# Designing a minibinder for an ABC transporter substrate-binding protein

The target is an ABC transporter substrate-binding protein.

Target sequence: MGAPADPLILSQRSRIVRFAVEHRIPAMYEFREFVSDGGLLSYGPNLMEMFRRSAGYVDKILKGAKPADLPVEQASKFELVVNLKTAKALGLTIPPSILVRADQLIE

Starting binder sequence: SSERERRRAIRRAQRELEEGVRRAEELAKAGEISAEQLRTYLEIAEELSRKIGQPPEFRRAMRAARSALRELEQ

This is the structural model for those sequences.
């Protein structure tokens, strides 16, 4: 759980990831898009699903639904994505207990 | 210097990891994430902290979050 989604941070993904890798800093990101840019790993909700869910709530409220009548959202499913190439570059061995839970391994 | 920049980057990473652990604990206590999600988060945080260091504040956050996890799993 990092900070909530921040559009400025998302727009800076490549720079953030590059800084961490250049300084050999292992980092856990909230969204898989950081790992696609070369980040070590991410553990958190799917960003597009979060936006779709939020937009659906706003749409219902604009059409007259009261917030109290909307269903309570269940906890978001988390995705675990691990970049094994980056892990090797950082000299980090990811424990097997974490690897078996990964939704995607990037090599 | 490049070494001074790295030390600042390490200290920032340590603080961000601590903050993440504390936030994960809060979300789990509030029922916004599951005990299993908290457990996974703490396992990853522990592994990363072994590479960048575990200052006292981080260790305290981990102990508190693990205590919360045990209560949630009862």
């Amino acid at each position: 759980m990092g900070a909530p989604a921040d559009p400025l941070i998302l727009s800076q993904r490549s720079r953030i990831v590059r800084f961490a890798v250049e300084h050999r800093i292992p980092a856990m990101y909230e969204f898989r898009e950081f790992v696609s840019d070369g980040g070590l790993l991410s553990y958190g909700p799917n960003l597009m699903e979060m936006f779709r869910r939020s937009a659906g709530y706003v749409d219902k409220i604009l059409k007259g639904a009261k917030p109290a009548d909307l269903p309570v959202e269940q906890a978001s499913k988390f995705e675990l994505v691990v970049n094994l190439k980056t892990a090797k570059a950082l000299g980090l061995t990811i424990p097997p207990s974490i690897l078996v839970r990964a939704d995607q391994l990037i090599e | 210097s490049s070494e001074r920049e790295r030390r600042r980057a390490i200290r920032r990473a340590q603080r961000e990891l601590e903050e993440g652990v504390r936030r994960a604990e809060e979300l789990a206590k509030a029922g916004e994430i599951s005990a299993e999600q908290l457990r996974t988060y703490l396992e990853i945080a522990e592994e990363l902290s072994r590479k960048i260091g575990q200052p006292p504040e981080f260790r305290r956050a981990m102990r508190a979050a693990r205590s919360a996890l045990r209560e949630l799993e009862q």

All structures and outcomes here come from computation, and none has been measured in an experiment.

## Polar side chains on the two helices

Problem: Suppose someone swaps in K51E, in the binder's second helix. Would that be an upgrade for binding?

Solution: No, it is a large predicted downgrade. Binder Lys51 rests against target Pro26 and hydrogen bonds to the backbone of target Leu90. With glutamate, the binder has no reliable placement. A shorter, negative side chain probably suits this spot poorly, since it cannot donate a hydrogen bond to a backbone oxygen.

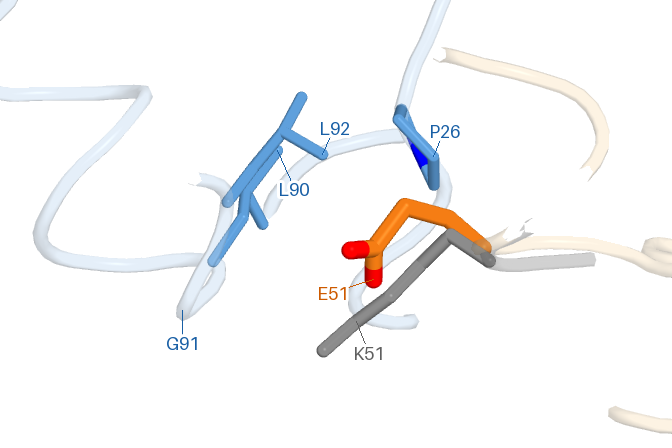
K51E overlaid on the earlier pose, with the old side chain gray, the new one orange, and target Pro26, Leu90 and Leu92 blue. Each close-up shows one of several predicted models, with close polar atoms joined by dashes; the text counts only contacts that most of the models share.

Problem: Can the Q37I variant, also altered in the second helix, out-bind the running best?

Solution: No, it is predicted to fall far short. Binder Gln37 hydrogen bonds to the backbone of target Ser76 and touches target Phe78, while the variant's docking is uncertain. Isoleucine has no polar tip and branches close to the backbone, and either feature may hurt.

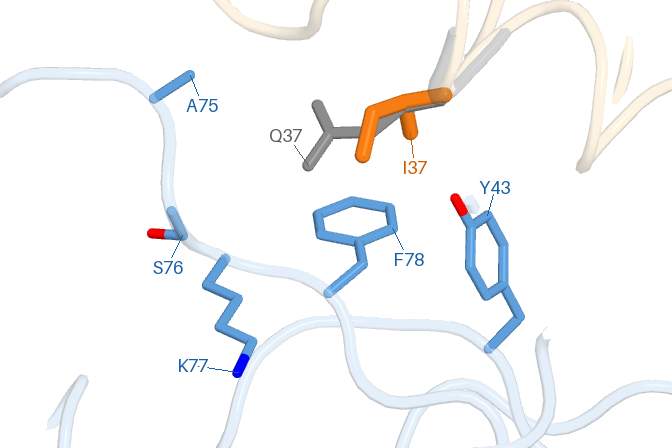
Q37I overlaid on the earlier pose, near target Tyr43, Ser76 and Phe78.

Problem: Does R6Q, in the first helix, strengthen binding to the target?

Solution: No, modelled binding gets much weaker. Binder Arg6 hydrogen bonds to the backbone of target His23, and with glutamine no convincing complex emerges. Glutamine can also donate hydrogen bonds, so this contact alone does not explain the drop.

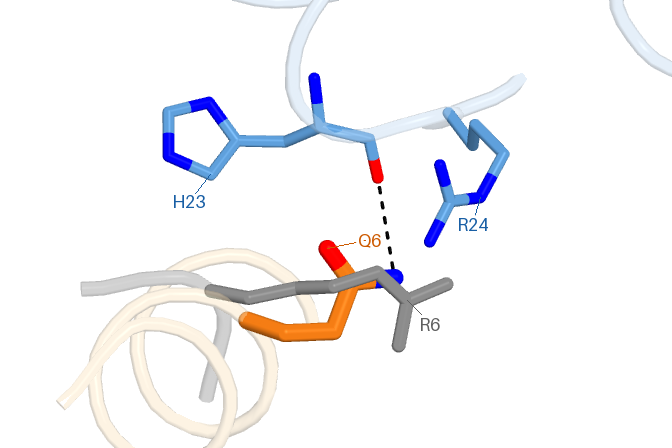
R6Q beside target His23 and Arg24.

Problem: What happens to binding in the Q37W variant?

Solution: It is predicted to go down sharply. The binder loses its well-defined position, leaving no clear replacement for glutamine's contacts with target Ser76 and Phe78. Together with the isoleucine trial, this suggests that the site prefers a slender polar side chain to hydrophobic bulk.

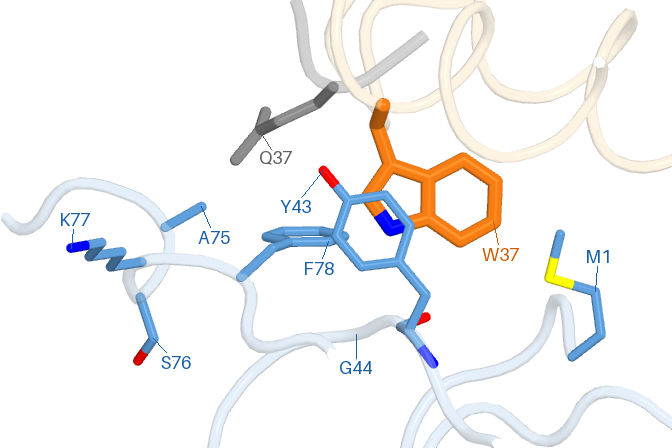
Q37W among target Tyr43, Ser76, Lys77 and Phe78.

Problem: Does R23I, in the first helix, represent an improvement in binding?

Solution: No, the prediction is a severe regression. Binder Arg23 lies against target Met1 and Gly2, whereas the isoleucine variant cannot be placed with confidence. Arginine's reach or charge may matter beside the target's amino terminus.

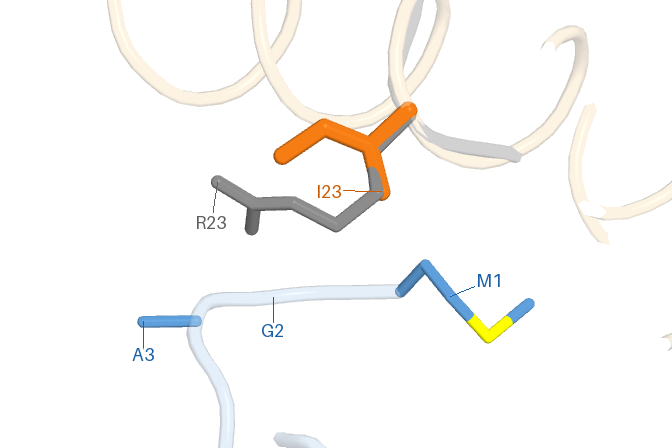
R23I overlaid on the earlier pose, by target Met1, Gly2 and Ala3.

Problem: Suppose the second helix takes E47D. Would that be an upgrade?

Solution: No, it is a steep downgrade in computed binding. Binder Glu47 leans on target Pro95, and aspartate leaves the complex poorly defined. The charge is unchanged, so the cause may be aspartate's shorter reach or its weaker tendency to form a helix.

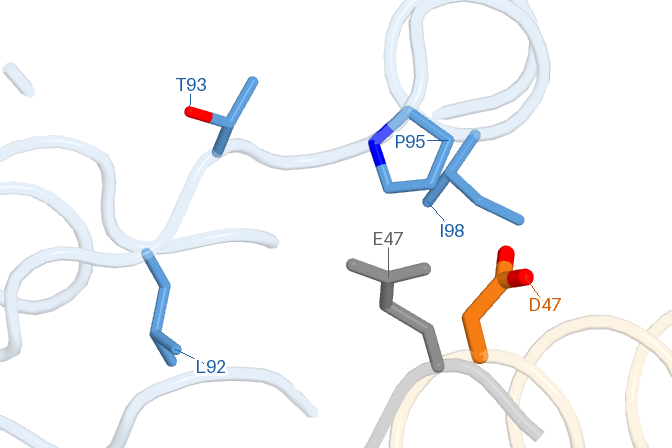
E47D near target Leu92, Pro95 and Ile98.

## The His23 rim and the central surface

Problem: Can the E5L variant, altered early in the first helix, out-bind the running best?

Solution: No, it falls short in the prediction. Binder residue 5 only grazes target His23, whether it is glutamate or leucine, and binder Ala9 gains a contact with that histidine. These contacts do not account for the decline.

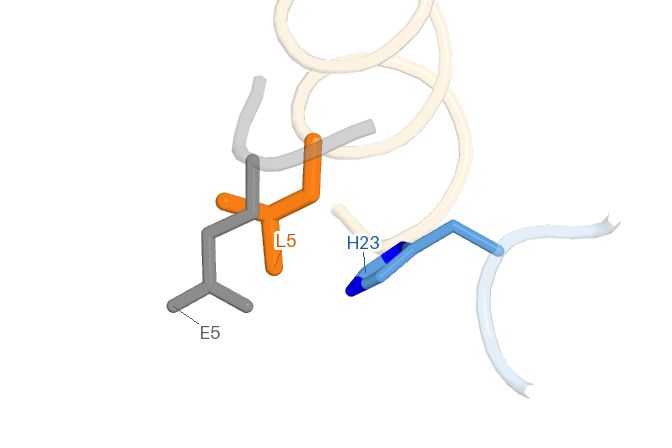
E5L next to target His23.

Problem: Does Y41M, in the second helix, strengthen binding?

Solution: Yes, it strengthens predicted binding, and Y41M is carried forward in the running best. Binder Tyr41 touches target Met1, Met28 and Tyr43 and hydrogen bonds to the Met1 backbone. Methionine releases Met1 but keeps Met28 and Tyr43.

Elsewhere, binder Ala9, Ile10 and Leu17 gain contacts with target His23, Ile25 and Met28, respectively. Binder Gln37, Ile44 and Leu48 lose theirs with target Phe78, Met28 and Ala27. A flexible hydrophobic side chain may fit this nonpolar patch more easily than a rigid ring, letting the first helix settle against the target.

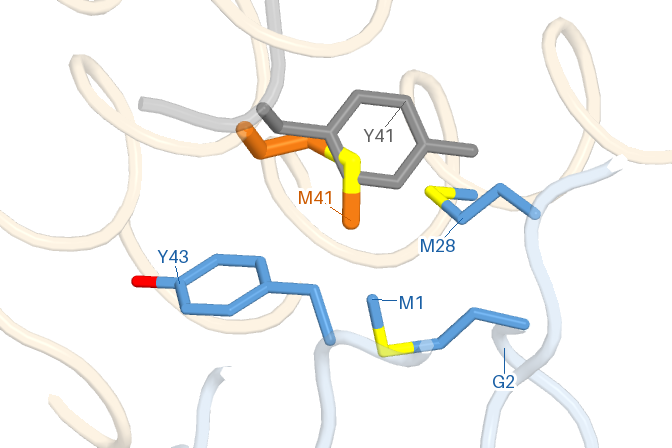
Y41M with target Met1, Met28 and Tyr43.

Problem: What happens to binding when E43R is added to the second helix?

Solution: It is expected to fall a long way. Binder Glu43 forms a salt bridge with target Arg101, and the variant finds no dependable docking. Replacing an attractive pair with two positive charges is the likely cause.

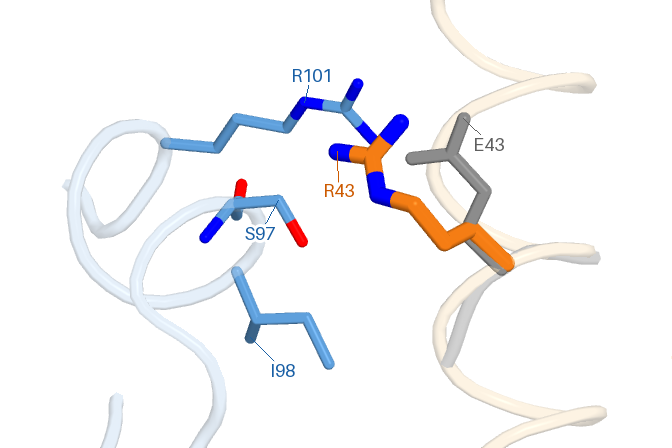
E43R overlaid on the earlier pose, near target Ser97, Ile98 and Arg101.

## The first helix and the adjoining loop

Problem: Does the R23A variant represent an improvement in binding?

Solution: No, it is a large computed regression. In the running best, binder Arg23 now hydrogen bonds to the backbone of target Gly2. With alanine, the binding arrangement is uncertain. Since a small side chain fares badly too, isoleucine's branching is unlikely to be the whole explanation at this position.

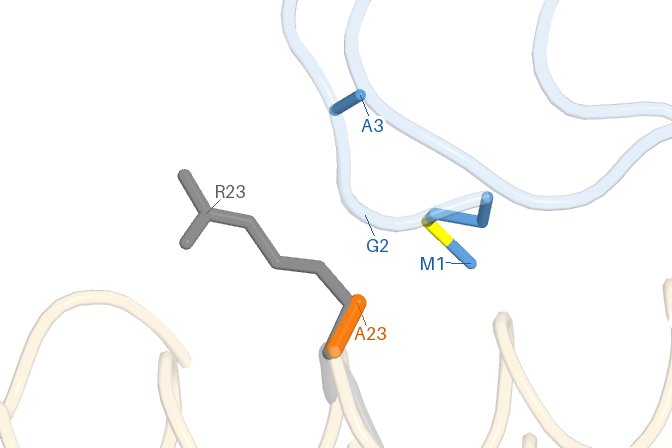
R23A overlaid on the earlier pose, beside target Met1, Gly2 and Ala3.

Problem: Suppose someone swaps in R6Y. Would that be an upgrade for binding?

Solution: No, it is modelled as a major downgrade. Binder Arg6 now touches target Ile25 as well as bonding to the His23 backbone. Tyrosine yields no trustworthy complex, perhaps because its stiff ring cannot aim a hydrogen bond as a flexible chain can.

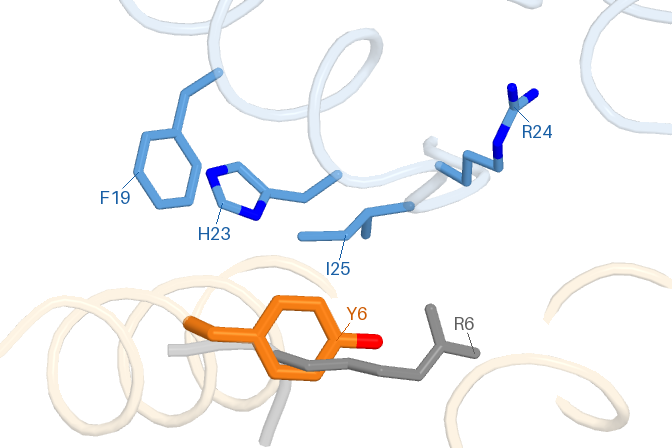
R6Y near target Phe19, His23 and Ile25.

Problem: Can the A13F variant, altered midway along the first helix, out-bind the running best?

Solution: No, its predicted binding falls far short. Binder Ala13 just brushes target Ile25, and phenylalanine leaves the docking unresolved. A light contact need not mean spare room, and the ring probably crowds the target.

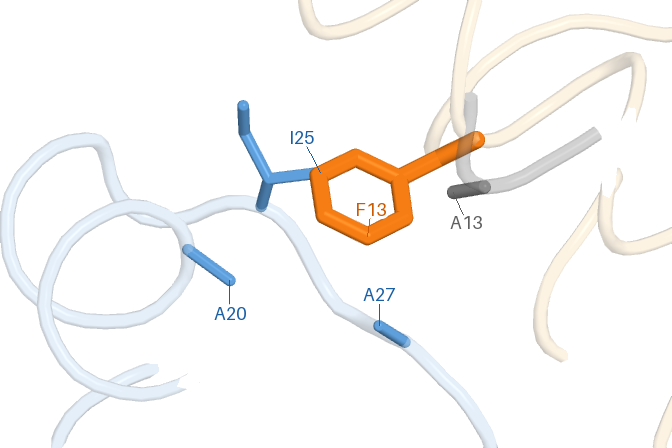
A13F among target Ala20, Ile25 and Ala27.

Problem: Does R23L strengthen binding to the target?

Solution: No, computed binding gets far weaker. Leucine's side chain cannot reproduce the hydrogen bond from binder Arg23 to target Gly2, and no clear binding mode appears. Leucine and alanine both suit helices, so the shared shortcoming of the replacements here is more plausibly the missing long, charged side chain.

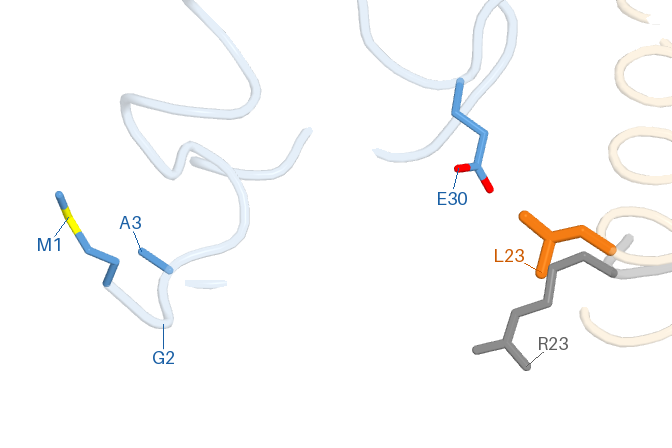
R23L with target Met1, Gly2 and Glu30.

Problem: What happens to binding with L17R, in the first helix?

Solution: It is predicted to go up, making L17R/Y41M the running best. Binder Leu17 touches target Met28, and arginine keeps that contact. Binder Arg8 also gains a contact with target Phe19, binder Ala13 meets target Ala27, and binder Ile44 regains target Met28.

Arginine's carbon stem can pack much as leucine does while its charged tip remains in water. The benefit may come from a snugger fit across the interface, since Arg17 itself gains no new partner.

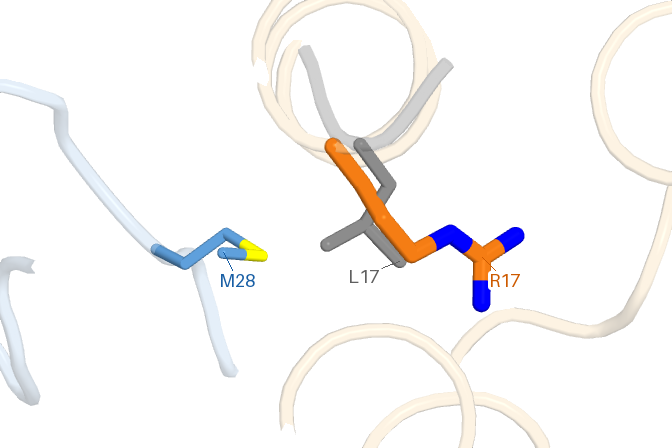
L17R beside target Met28.

Problem: Does A9K, in the same helix, represent an improvement in binding?

Solution: No, a large regression is predicted. Binder Ala9 nestles among target Phe19, His23 and Ile25, and the lysine variant has no settled position. This niche probably has little room for a long side chain and little to offer a charge.

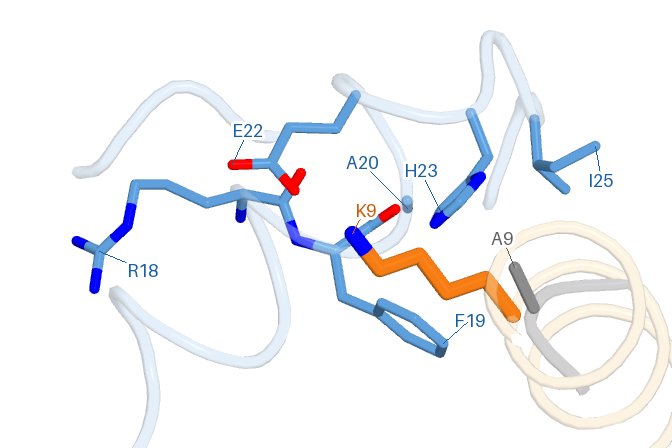
A9K overlaid on the earlier pose, among target Phe19, His23 and Ile25.

Problem: Suppose someone swaps in E32L, in the loop between the helices. Would that be an upgrade?

Solution: No, it is a downgrade in modelled binding. Binder residue 32 makes a backbone-to-backbone hydrogen bond with target Ser76 with either side chain, so the contacts leave the loss unexplained.

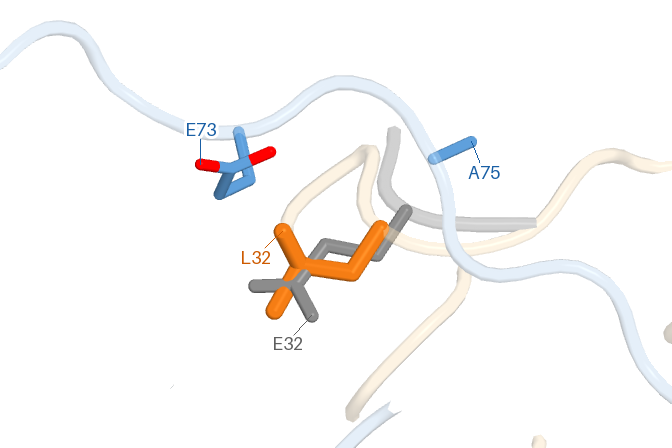
E32L near target Glu73 and Ala75.

Problem: Can R6Q, now made on top of L17R/Y41M, out-bind the running best?

Solution: No, it roughly ties in the prediction and is not kept. Binder Gln6 preserves arginine's hydrogen bond to the backbone of target His23 but gives up the contact with target Ile25. The same change is very costly in the starting design, so the improved interface may be more forgiving. A change's effect depends on the sequence around it.

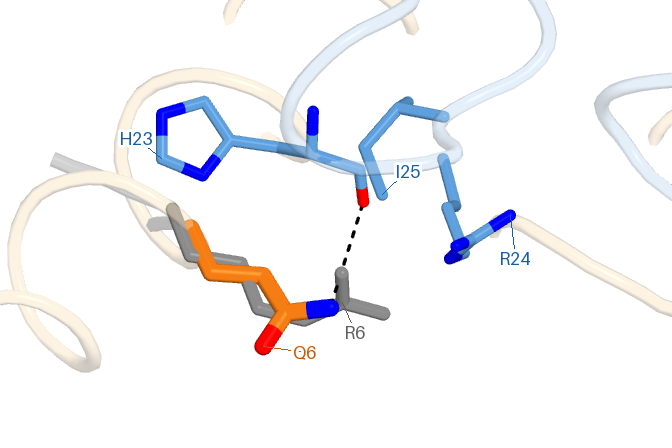
R6Q with target His23, Arg24 and Ile25.

Problem: Does E19R, in the first helix, strengthen binding?

Solution: No, predicted binding stays about the same, and the running best is unchanged. Neither glutamate nor arginine at binder position 19 makes a lasting contact with the target, which probably explains why the charge reversal matters so little.

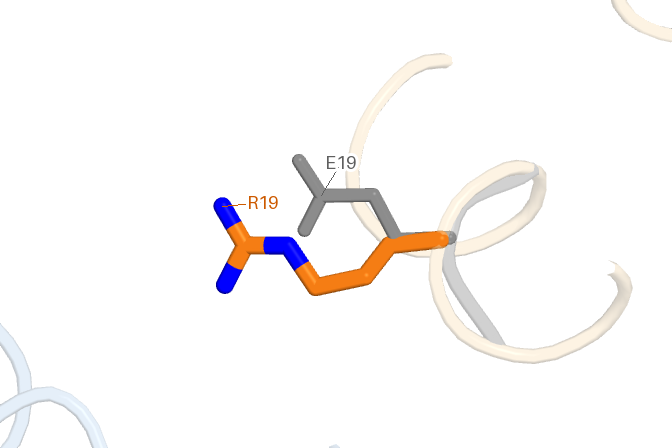
E19R, with no target residue close enough to be drawn.

## The whole interface

The best design overall is L17R/Y41M. It is predicted to bind far better than the starting design, and its interface is modelled with confidence.

Final binder sequence: SSERERRRAIRRAQREREEGVRRAEELAKAGEISAEQLRTMLEIAEELSRKIGQPPEFRRAMRAARSALRELEQ

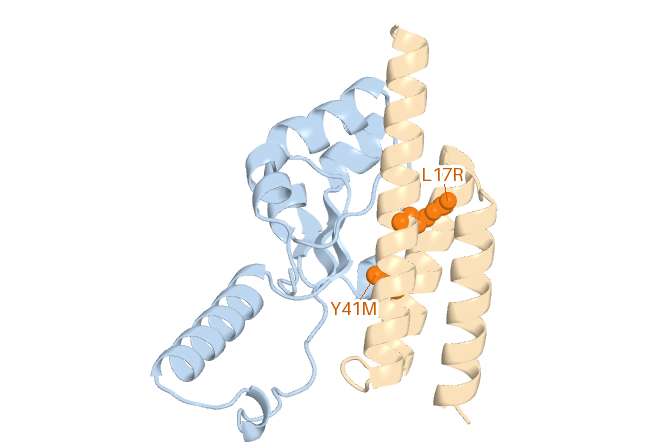
The final complex, with the target pale blue, the binder pale orange, and the side chains changed by L17R/Y41M as orange spheres.

The predictions favor a hydrophobic center on the binder's second helix. Binder Met41, Ile44 and Leu48 gather around target Met28, and Ile44 also reaches target Leu41, Tyr43, Leu80 and Ile98. Flexible methionine is preferred to tyrosine at position 41, and arginine to leucine at position 17, which meets Met28 from the first helix. Binder Leu27 and Ile33 cover target Phe78, though these, like Ile44 and Leu48, are untested by any change.

Around that center, the predictions favor long polar side chains. Binder Glu43 pairs with target Arg101, and in the final model binder Arg23 pairs with target Glu30. Binder Gln37, Glu47 and Lys51 are also worth keeping. Position 6 suits a flexible hydrogen bond donor for the backbone of target His23: arginine, or glutamine once L17R/Y41M is present. Positions 9 and 13 appear to need small side chains such as alanine.

The changes to avoid, by these predictions, are bulk at binder positions 9 and 13, an aromatic ring at 6, charge reversal at 43 or 51, shortening at 47, and hydrophobic replacements at 5, 23, 32 or 37.